# Minibinder variants against Oleidesulfovibrio acylphosphatase

Target sequence: MKSLHLIVTGNVEQGYFLAWVYDHAVVLGLNGWVRRIETGRAELLAQGNDGGLEKLKVLLKQGGPATGILDVKAAWIDYDTVYDGFEMR

Starting binder: GEIDLKELYEKARKQNPKVPEEKVQKALKIAKQLHKELEKTGVKFRIPLIGFEDDDISVYVPFANGEIYSAKILIKIAKKQGYIFSKELQEMVN

This is the structural model for those sequences.
């Protein structure tokens, strides 16, 4: 399954960043997860329709209104684990 | 298990036919070394994957529990948990 992996650098360790991602992923109909991995870095893995995945990538690269996003590193992967729903980890 | 570098190369090139050969070969070298070092740990993991964004290429490791990590993040997390991958691997991934 085509999956979008993202590393987001910036002011992203706070709970409202994770909730912001969750809310947008749900609206876009995406599955997967978001998690904080260290101070100033969060990680996402998203699955779903191509249009929704591209919109999520664009939203993060433009800098979400709740955060000071400095950088977004994306990669498309062919990953065979399928997530049901989107979760904050 | 034994990593099949030819199969991994063919999958990577099918997924992104235009990525520079140098970058694909670097990713294969990282995948090979990471697979070798993870085998020594006894941790249950799956064959490394390659991911793309335009000309950028990254190596990922899926684990039996359904978690997946990029090589760069895996090295950082392991270090925080007290496991140090080889200097060679760390340098290739940086």
């Amino acid at each position: 399954m085509k999956s979008l992996h993202l590393i987001v650098t910036g002011n992203v360790e706070q709970g409202y960043f994770l909730a912001w991602v969750y809310d947008h992923a749900v609206v876009l109909g995406l599955n997967g997860w978001v998690r904080r991995i260290e101070t100033g870095r969060a990680e996402l893995l998203a699955q779903g329709n191509d249009g929704g995945l591209e919109k999520l990538k664009v939203l993060l690269k433009q800098g979400g209104p709740a955060t000071g996003i400095l950088d977004v590193k994306a990669a498309w992967i062919d990953y065979d684990t399928v997530y049901d729903g989107f979760e904050m980890r | 298990g034994e990593i099949d570098l030819k199969e991994l190369y063919e999958k990577a090139r099918k997924q992104n036919p235009k990525v520079p050969e140098e970058k694909v070969q670097k990713a294969l070298k990282i995948a090979k070394q990471l697979h070798k070092e993870l085998e020594k740990t006894g941790v249950k993991f799956r064959i490394p994957l390659i991911g793309f964004e335009d000309d950028d290429i990254s190596v990922y490791v899926p684990f039996a529990n359904g978690e997946i990590y990029s090589a760069k993040i895996l090295i950082k997390i392991a270090k925080k948990q007290g496991y140090i991958f080889s200097k060679e691997l760390q340098e290739m991934v940086n």

Nothing here is measured in a lab: the structures and the effects of all swaps are computational predictions.

## Gly51 to Trp, Phe52 to Ala, Tyr69 to Ser

This variant is predicted to bind worse than the starting design, the initial reference. In that reference, first-strand Gly51 grazes target Ala75 to Ile77, Phe52 forms a backbone hydrogen bond with target Trp76, and third-strand Tyr69 rests against target Arg35. The variant has no reliable placement, so crowding at 51 and the loss of two rings remain only possible causes.

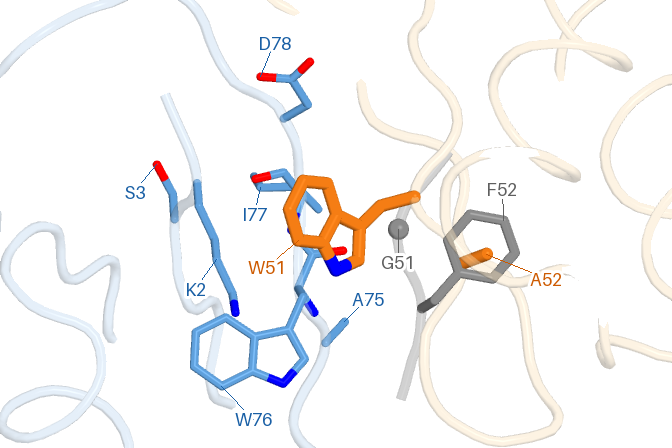
Gly51 to Trp and Phe52 to Ala overlaid on the earlier pose near target Ala75 to Asp78, with old side chains gray, new ones orange and target residues blue. Dashes in these pictures mark polar contacts in a single prediction; only those that persist from model to model count as bonds in the text.

## Gly51 to Ala, Asp55 to Asn

Computed binding goes down. Ala51 adds a methyl beside the target's edge strand, while second-strand Asp55, which has no steady target contact, loses its charge. The variant docks too uncertainly to explain the loss.

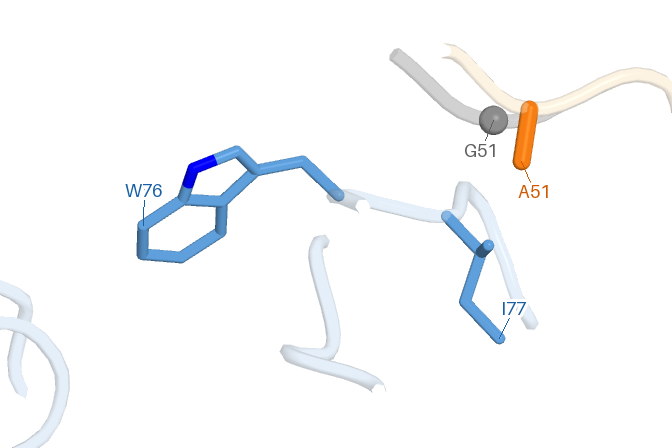
Gly51 to Ala near target Trp76 and Ile77.

## Leu49 to Glu, Phe52 to Tyr

These first-strand swaps are expected to reduce affinity. Leu49 lies against target Tyr79, where a carboxylate may be unwelcome, and Tyr52 adds a hydroxyl to the residue bonded to target Trp76. No dependable complex emerges, and neither swap can be singled out.

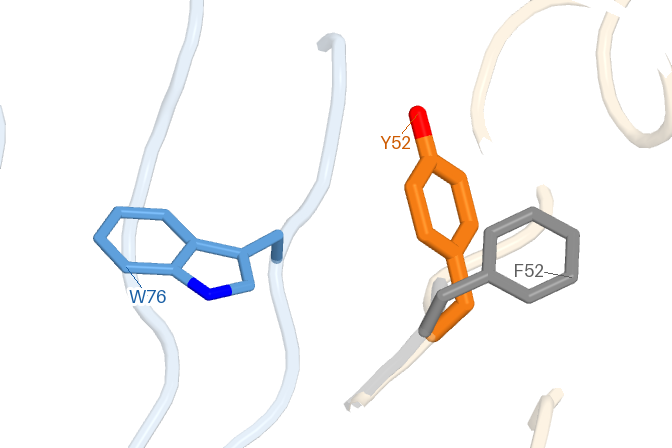
Phe52 to Tyr beside target Trp76.

## Gln15 to Glu, Glu67 to Lys, Lys80 to Arg

The variant comes out behind in the prediction. In the reference, first-helix Gln15 skims target Trp76 to Asp78, third-strand Glu67 forms a salt bridge with target Arg35, and third-helix Lys80 forms one with target Glu38. Reversing the charge at 67 could turn attraction into repulsion, but the new pose is too uncertain to tell.

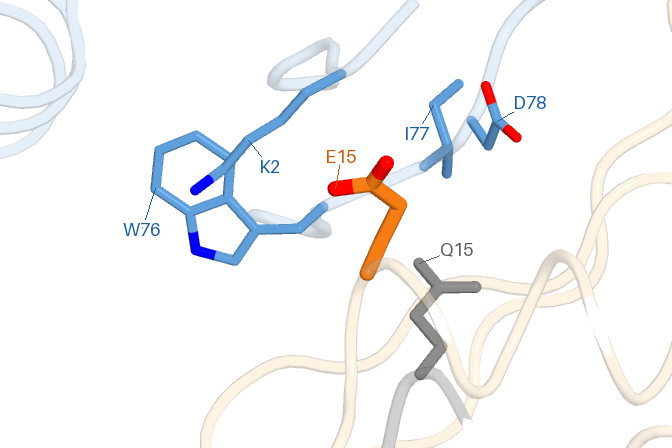
Gln15 to Glu near target Lys2, Trp76, Ile77 and Asp78.

## Ile50 to Val, Phe52 to Trp

Together, these first-strand swaps are expected to enhance affinity. Val50 brushes target Trp76 and Ile77, where Ile50 had no steady contact. Trp52 keeps the backbone bond to target Trp76 and now leans against both residues, although binder Tyr69 leaves target Arg35. The larger ring plausibly buries more surface, but neither swap is tested alone. This variant becomes the reference.

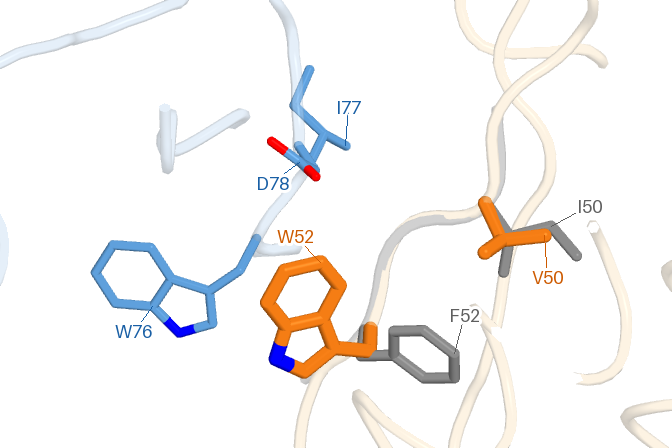
Phe52 to Trp and Ile50 to Val beside target Trp76, Ile77 and Asp78.

## Pro48 to Ser

Computed binding goes up sharply. First-strand Pro48 has no steady contact and Ser48 only skims target Ile77 and Tyr79, but the pose shifts. Binder Trp52 gives up its backbone bond to target Trp76 and reaches target His5 and Ile7, while Val50 settles against target Ile77. Binder Leu49 leaves target Tyr79, and Arg46 loses a hydrogen bond to target Thr81.

Removing proline's ring frees the backbone, which may let the strand seat differently. Ser48 joins the reference.

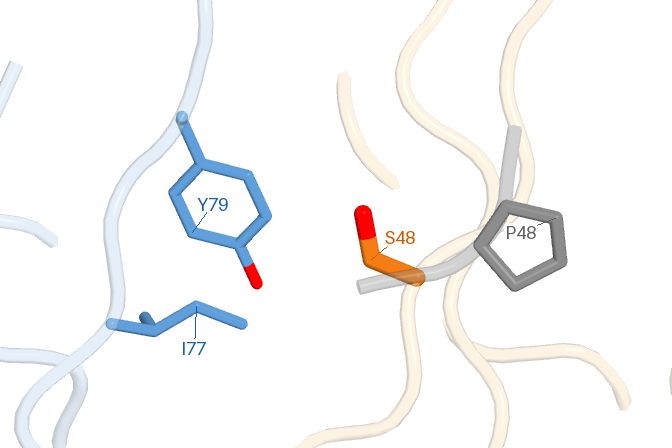
Pro48 to Ser near target Ile77 and Tyr79.

## Trp52 to Phe, Ile68 to Ser

This variant is predicted to bind far worse. In the reference, Trp52 covers target His5, Ile7 and Lys73 to Ala75, while third-strand Ile68 touches target Tyr79 and hydrogen-bonds through its backbone to target Arg35. Both swaps remove nonpolar surface, which may be why no convincing pose remains.

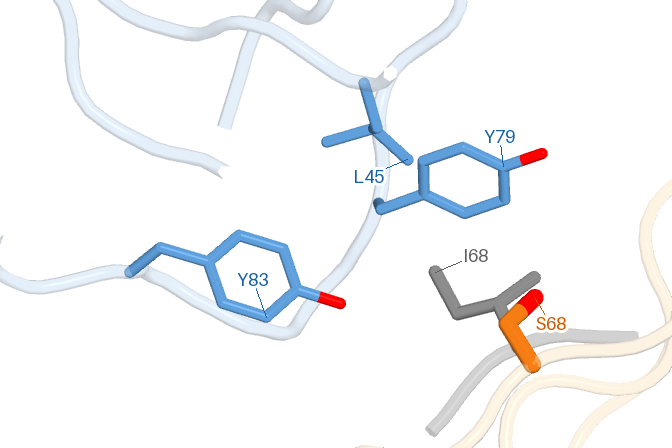
Ile68 to Ser overlaid on the earlier pose near target Leu45, Tyr79 and Tyr83.

## Ile68 to Val

On its own, this swap is expected to hurt a great deal. Valine is one carbon smaller, yet it keeps both the backbone bond to target Arg35 and the contact with target Tyr79. Binder Ile73 even gains contact with target Ile37. The contacts do not explain the drop.

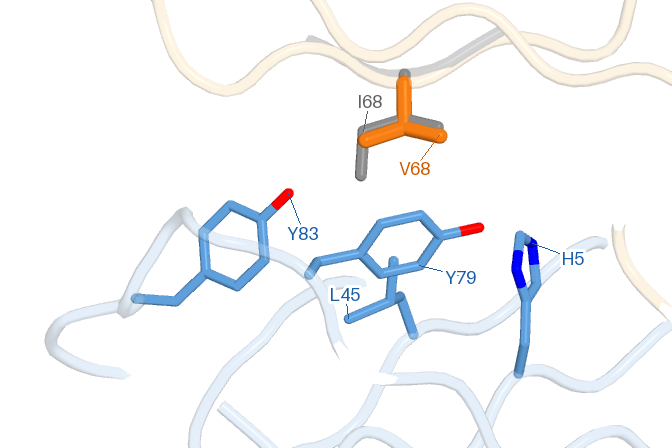
Ile68 to Val among target His5, Leu45, Tyr79 and Tyr83.

## Glu53 to Leu, Tyr69 to Gln

The pair falls far behind in the prediction. Loop residue Glu53 forms a salt bridge with target Lys57, a hydrogen bond to target Trp76 and a backbone bond with target Ala74. Leucine's side chain can make no such polar links, and Gln69 removes a ring that again lies against target Arg35. Either loss could matter, as the variant has no trustworthy pose.

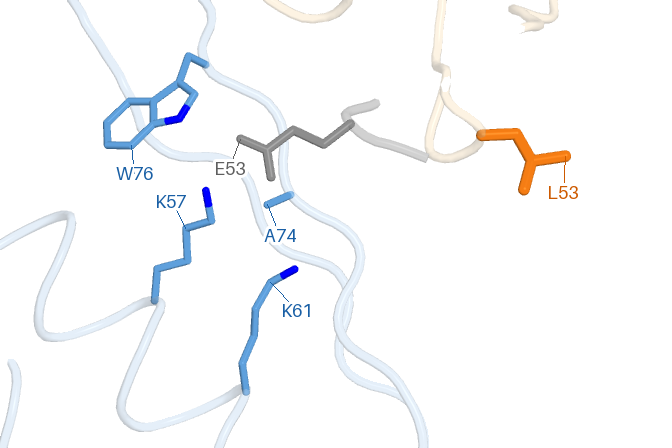
Glu53 to Leu overlaid on the earlier pose near target Lys57, Lys61, Ala74 and Trp76.

## Arg46 to Gln, Gly51 to Ala, Ile68 to Val

This combination is expected to help. At loop position 46, a hydrogen bond to target Asp80 replaces the salt bridge. Ala51, like the glycine, only grazes target Ala75. Val68 keeps its links to target Arg35 and Tyr79 and now also meets target Leu45.

Val68 alone and Ala51 with Asn55 both lowered computed binding, so the gain seems to depend on context and cannot be credited to one swap. All three enter the reference.

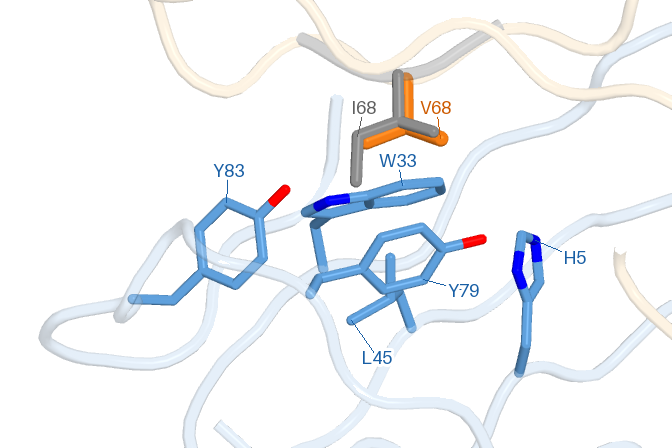
Ile68 to Val among target His5, Trp33, Leu45, Tyr79 and Tyr83.

## Val50 to Met, Ala51 to Ile, Phe63 to Val

Computed binding drops steeply. Met50 extends beyond target Ile77 to His5 and Ala75, while Ile51 and second-strand Val63 remain at the fringe of the interface. Binder Glu53 gains a salt bridge with target Lys61, but binder Gln15, Gln46 and Tyr60 lose links to target Ile77, Asp80 and His5, respectively. Extra bulk on the first strand may displace neighbouring contacts.

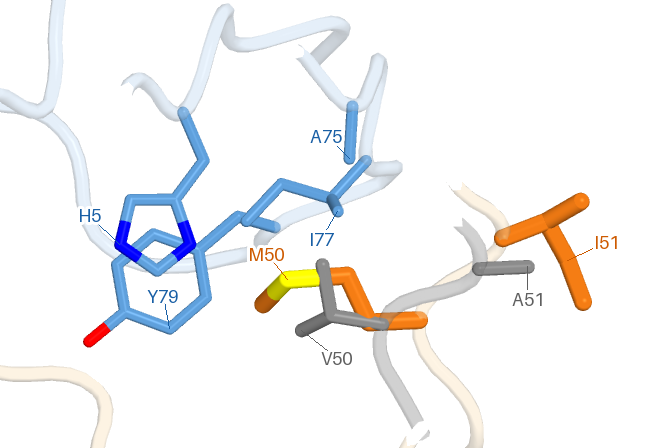
Val50 to Met and Ala51 to Ile near target His5, Ala75, Ile77 and Tyr79.

## Ser48 to Ile

Isoleucine here is expected to reduce affinity. It presses against target Tyr79, which serine only skims, and binder Gly66 gains a backbone bond to target Arg89. However, binder Val68 loses target Leu45. With serine ahead of both proline and isoleucine, this position seems to suit a small, less constraining residue.

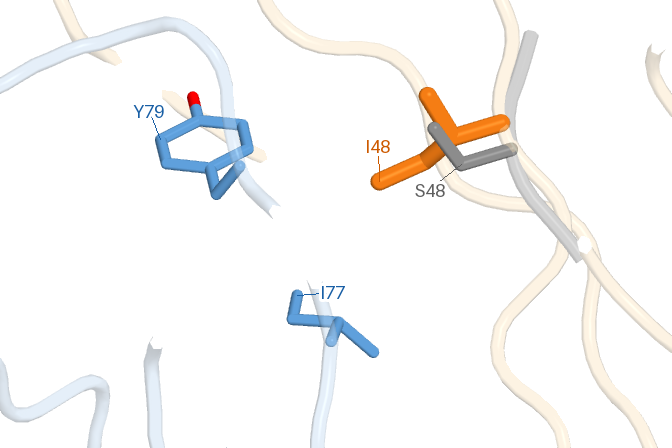
Ser48 to Ile beside target Ile77 and Tyr79.

## Trp52 to Tyr, Val68 to Ile, Ala78 to Leu

The variant is predicted to bind much worse. Tyr52 reaches the same target residues as tryptophan and adds a hydrogen bond to target His5. Ile68 trades target Leu45 for Trp33, and third-helix position 78 stays clear of the target. Binder Gln15, Gln46 and Tyr60 lose links to target Ile77, Asp80 and Glu43, respectively. The smaller ring may fill its site less well, though the swaps cannot be separated.

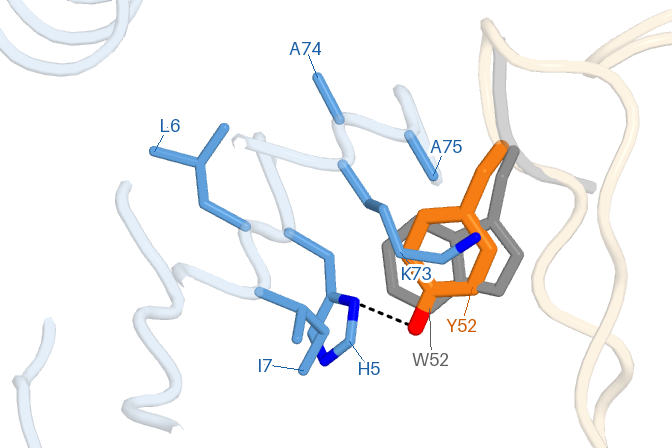
Trp52 to Tyr against target His5 to Ile7 and Lys73 to Ala75.

## Gln46 to Arg, Trp52 to Tyr

This pair comes out well behind in the prediction. Arg46 restores the salt bridge with target Asp80, and Tyr52 again hydrogen-bonds to target His5, but binder Val68 loses target Leu45. Tyr52 is common to this large drop and the previous one, suggesting that a hydroxyl does not make up for tryptophan's broader face.

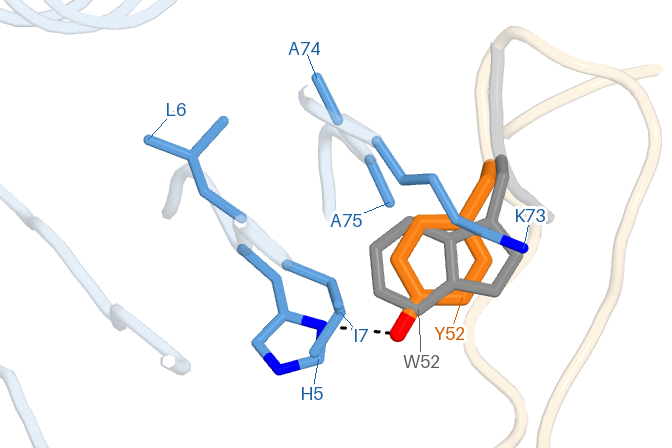
Trp52 to Tyr against target His5 to Ile7 and Lys73 to Ala75.

## Tyr60 to Thr

Computed binding goes down. From the second strand, Tyr60 lies against target His5 and Glu43 and hydrogen-bonds to the latter. Threonine bonds to target Tyr79 instead, and is probably too short to cover the surface that the ring spans.

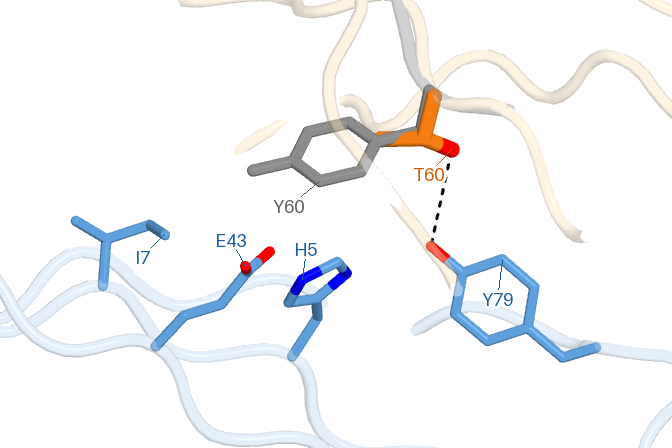
Tyr60 to Thr near target His5, Ile7, Glu43 and Tyr79.

## Gln46 to Lys

Predicted binding is essentially unchanged. Lysine replaces the hydrogen bond to target Asp80 with a salt bridge, suggesting that this loop contact gains little from a positive charge. The reference keeps Gln46.

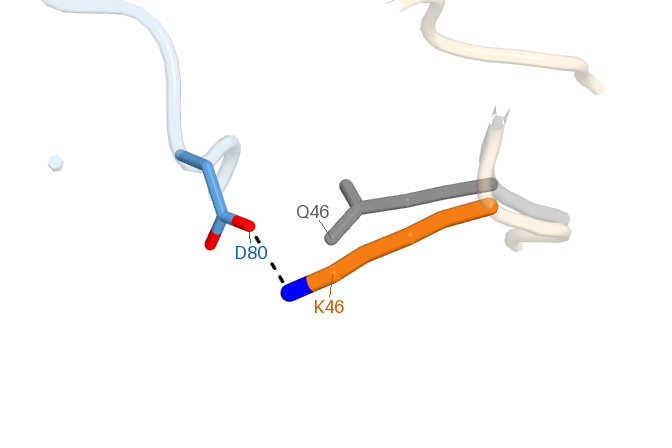
Gln46 to Lys beside target Asp80.

## What the predictions favor

The best design carries Gln46, Ser48, Val50, Ala51, Trp52 and Val68. It has a confidently modelled interface and is predicted to bind far better than the start.

Final binder: GEIDLKELYEKARKQNPKVPEEKVQKALKIAKQLHKELEKTGVKFQISLVAWEDDDISVYVPFANGEVYSAKILIKIAKKQGYIFSKELQEMVN

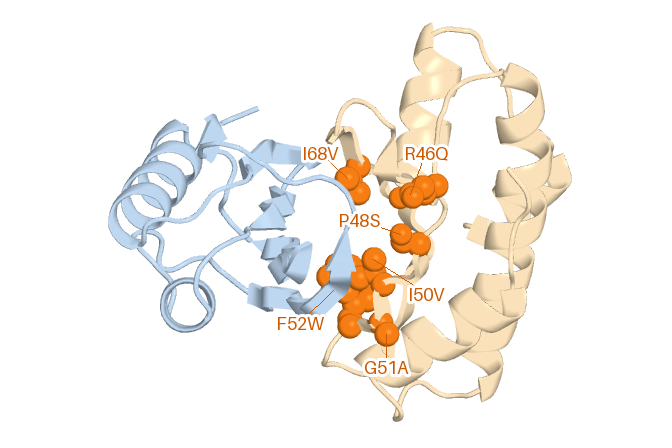
The whole final complex, with the target pale blue, the binder pale orange and side chains that differ from the start as orange spheres.

The predictions favor aromatic cover over the target's sheet: binder Trp52 across target His5, Ile7 and Lys73 to Ala75, and binder Tyr60 against target His5 and Glu43. Small residues at binder positions 48, 50 and 51 accompany that fit, with the clearest evidence for Ser48. Binder Val68 meets target Leu45 and Tyr79, but is favored only alongside Gln46 and Ala51.

Polar partners surround this centre. Binder Glu53 pairs with target Lys57, Asp54 and Asp56 with target Lys73, and Glu67 with target Arg89, though none is tested alone. Either glutamine or lysine at binder position 46 suits target Asp80.

The predictions argue against proline or isoleucine at 48 and threonine at 60. From combined swaps, they also caution against smaller rings at 52, bulk at 50 and 51, and removing the acids at 53 and 67. An added hydrogen bond or salt bridge does not by itself raise computed binding.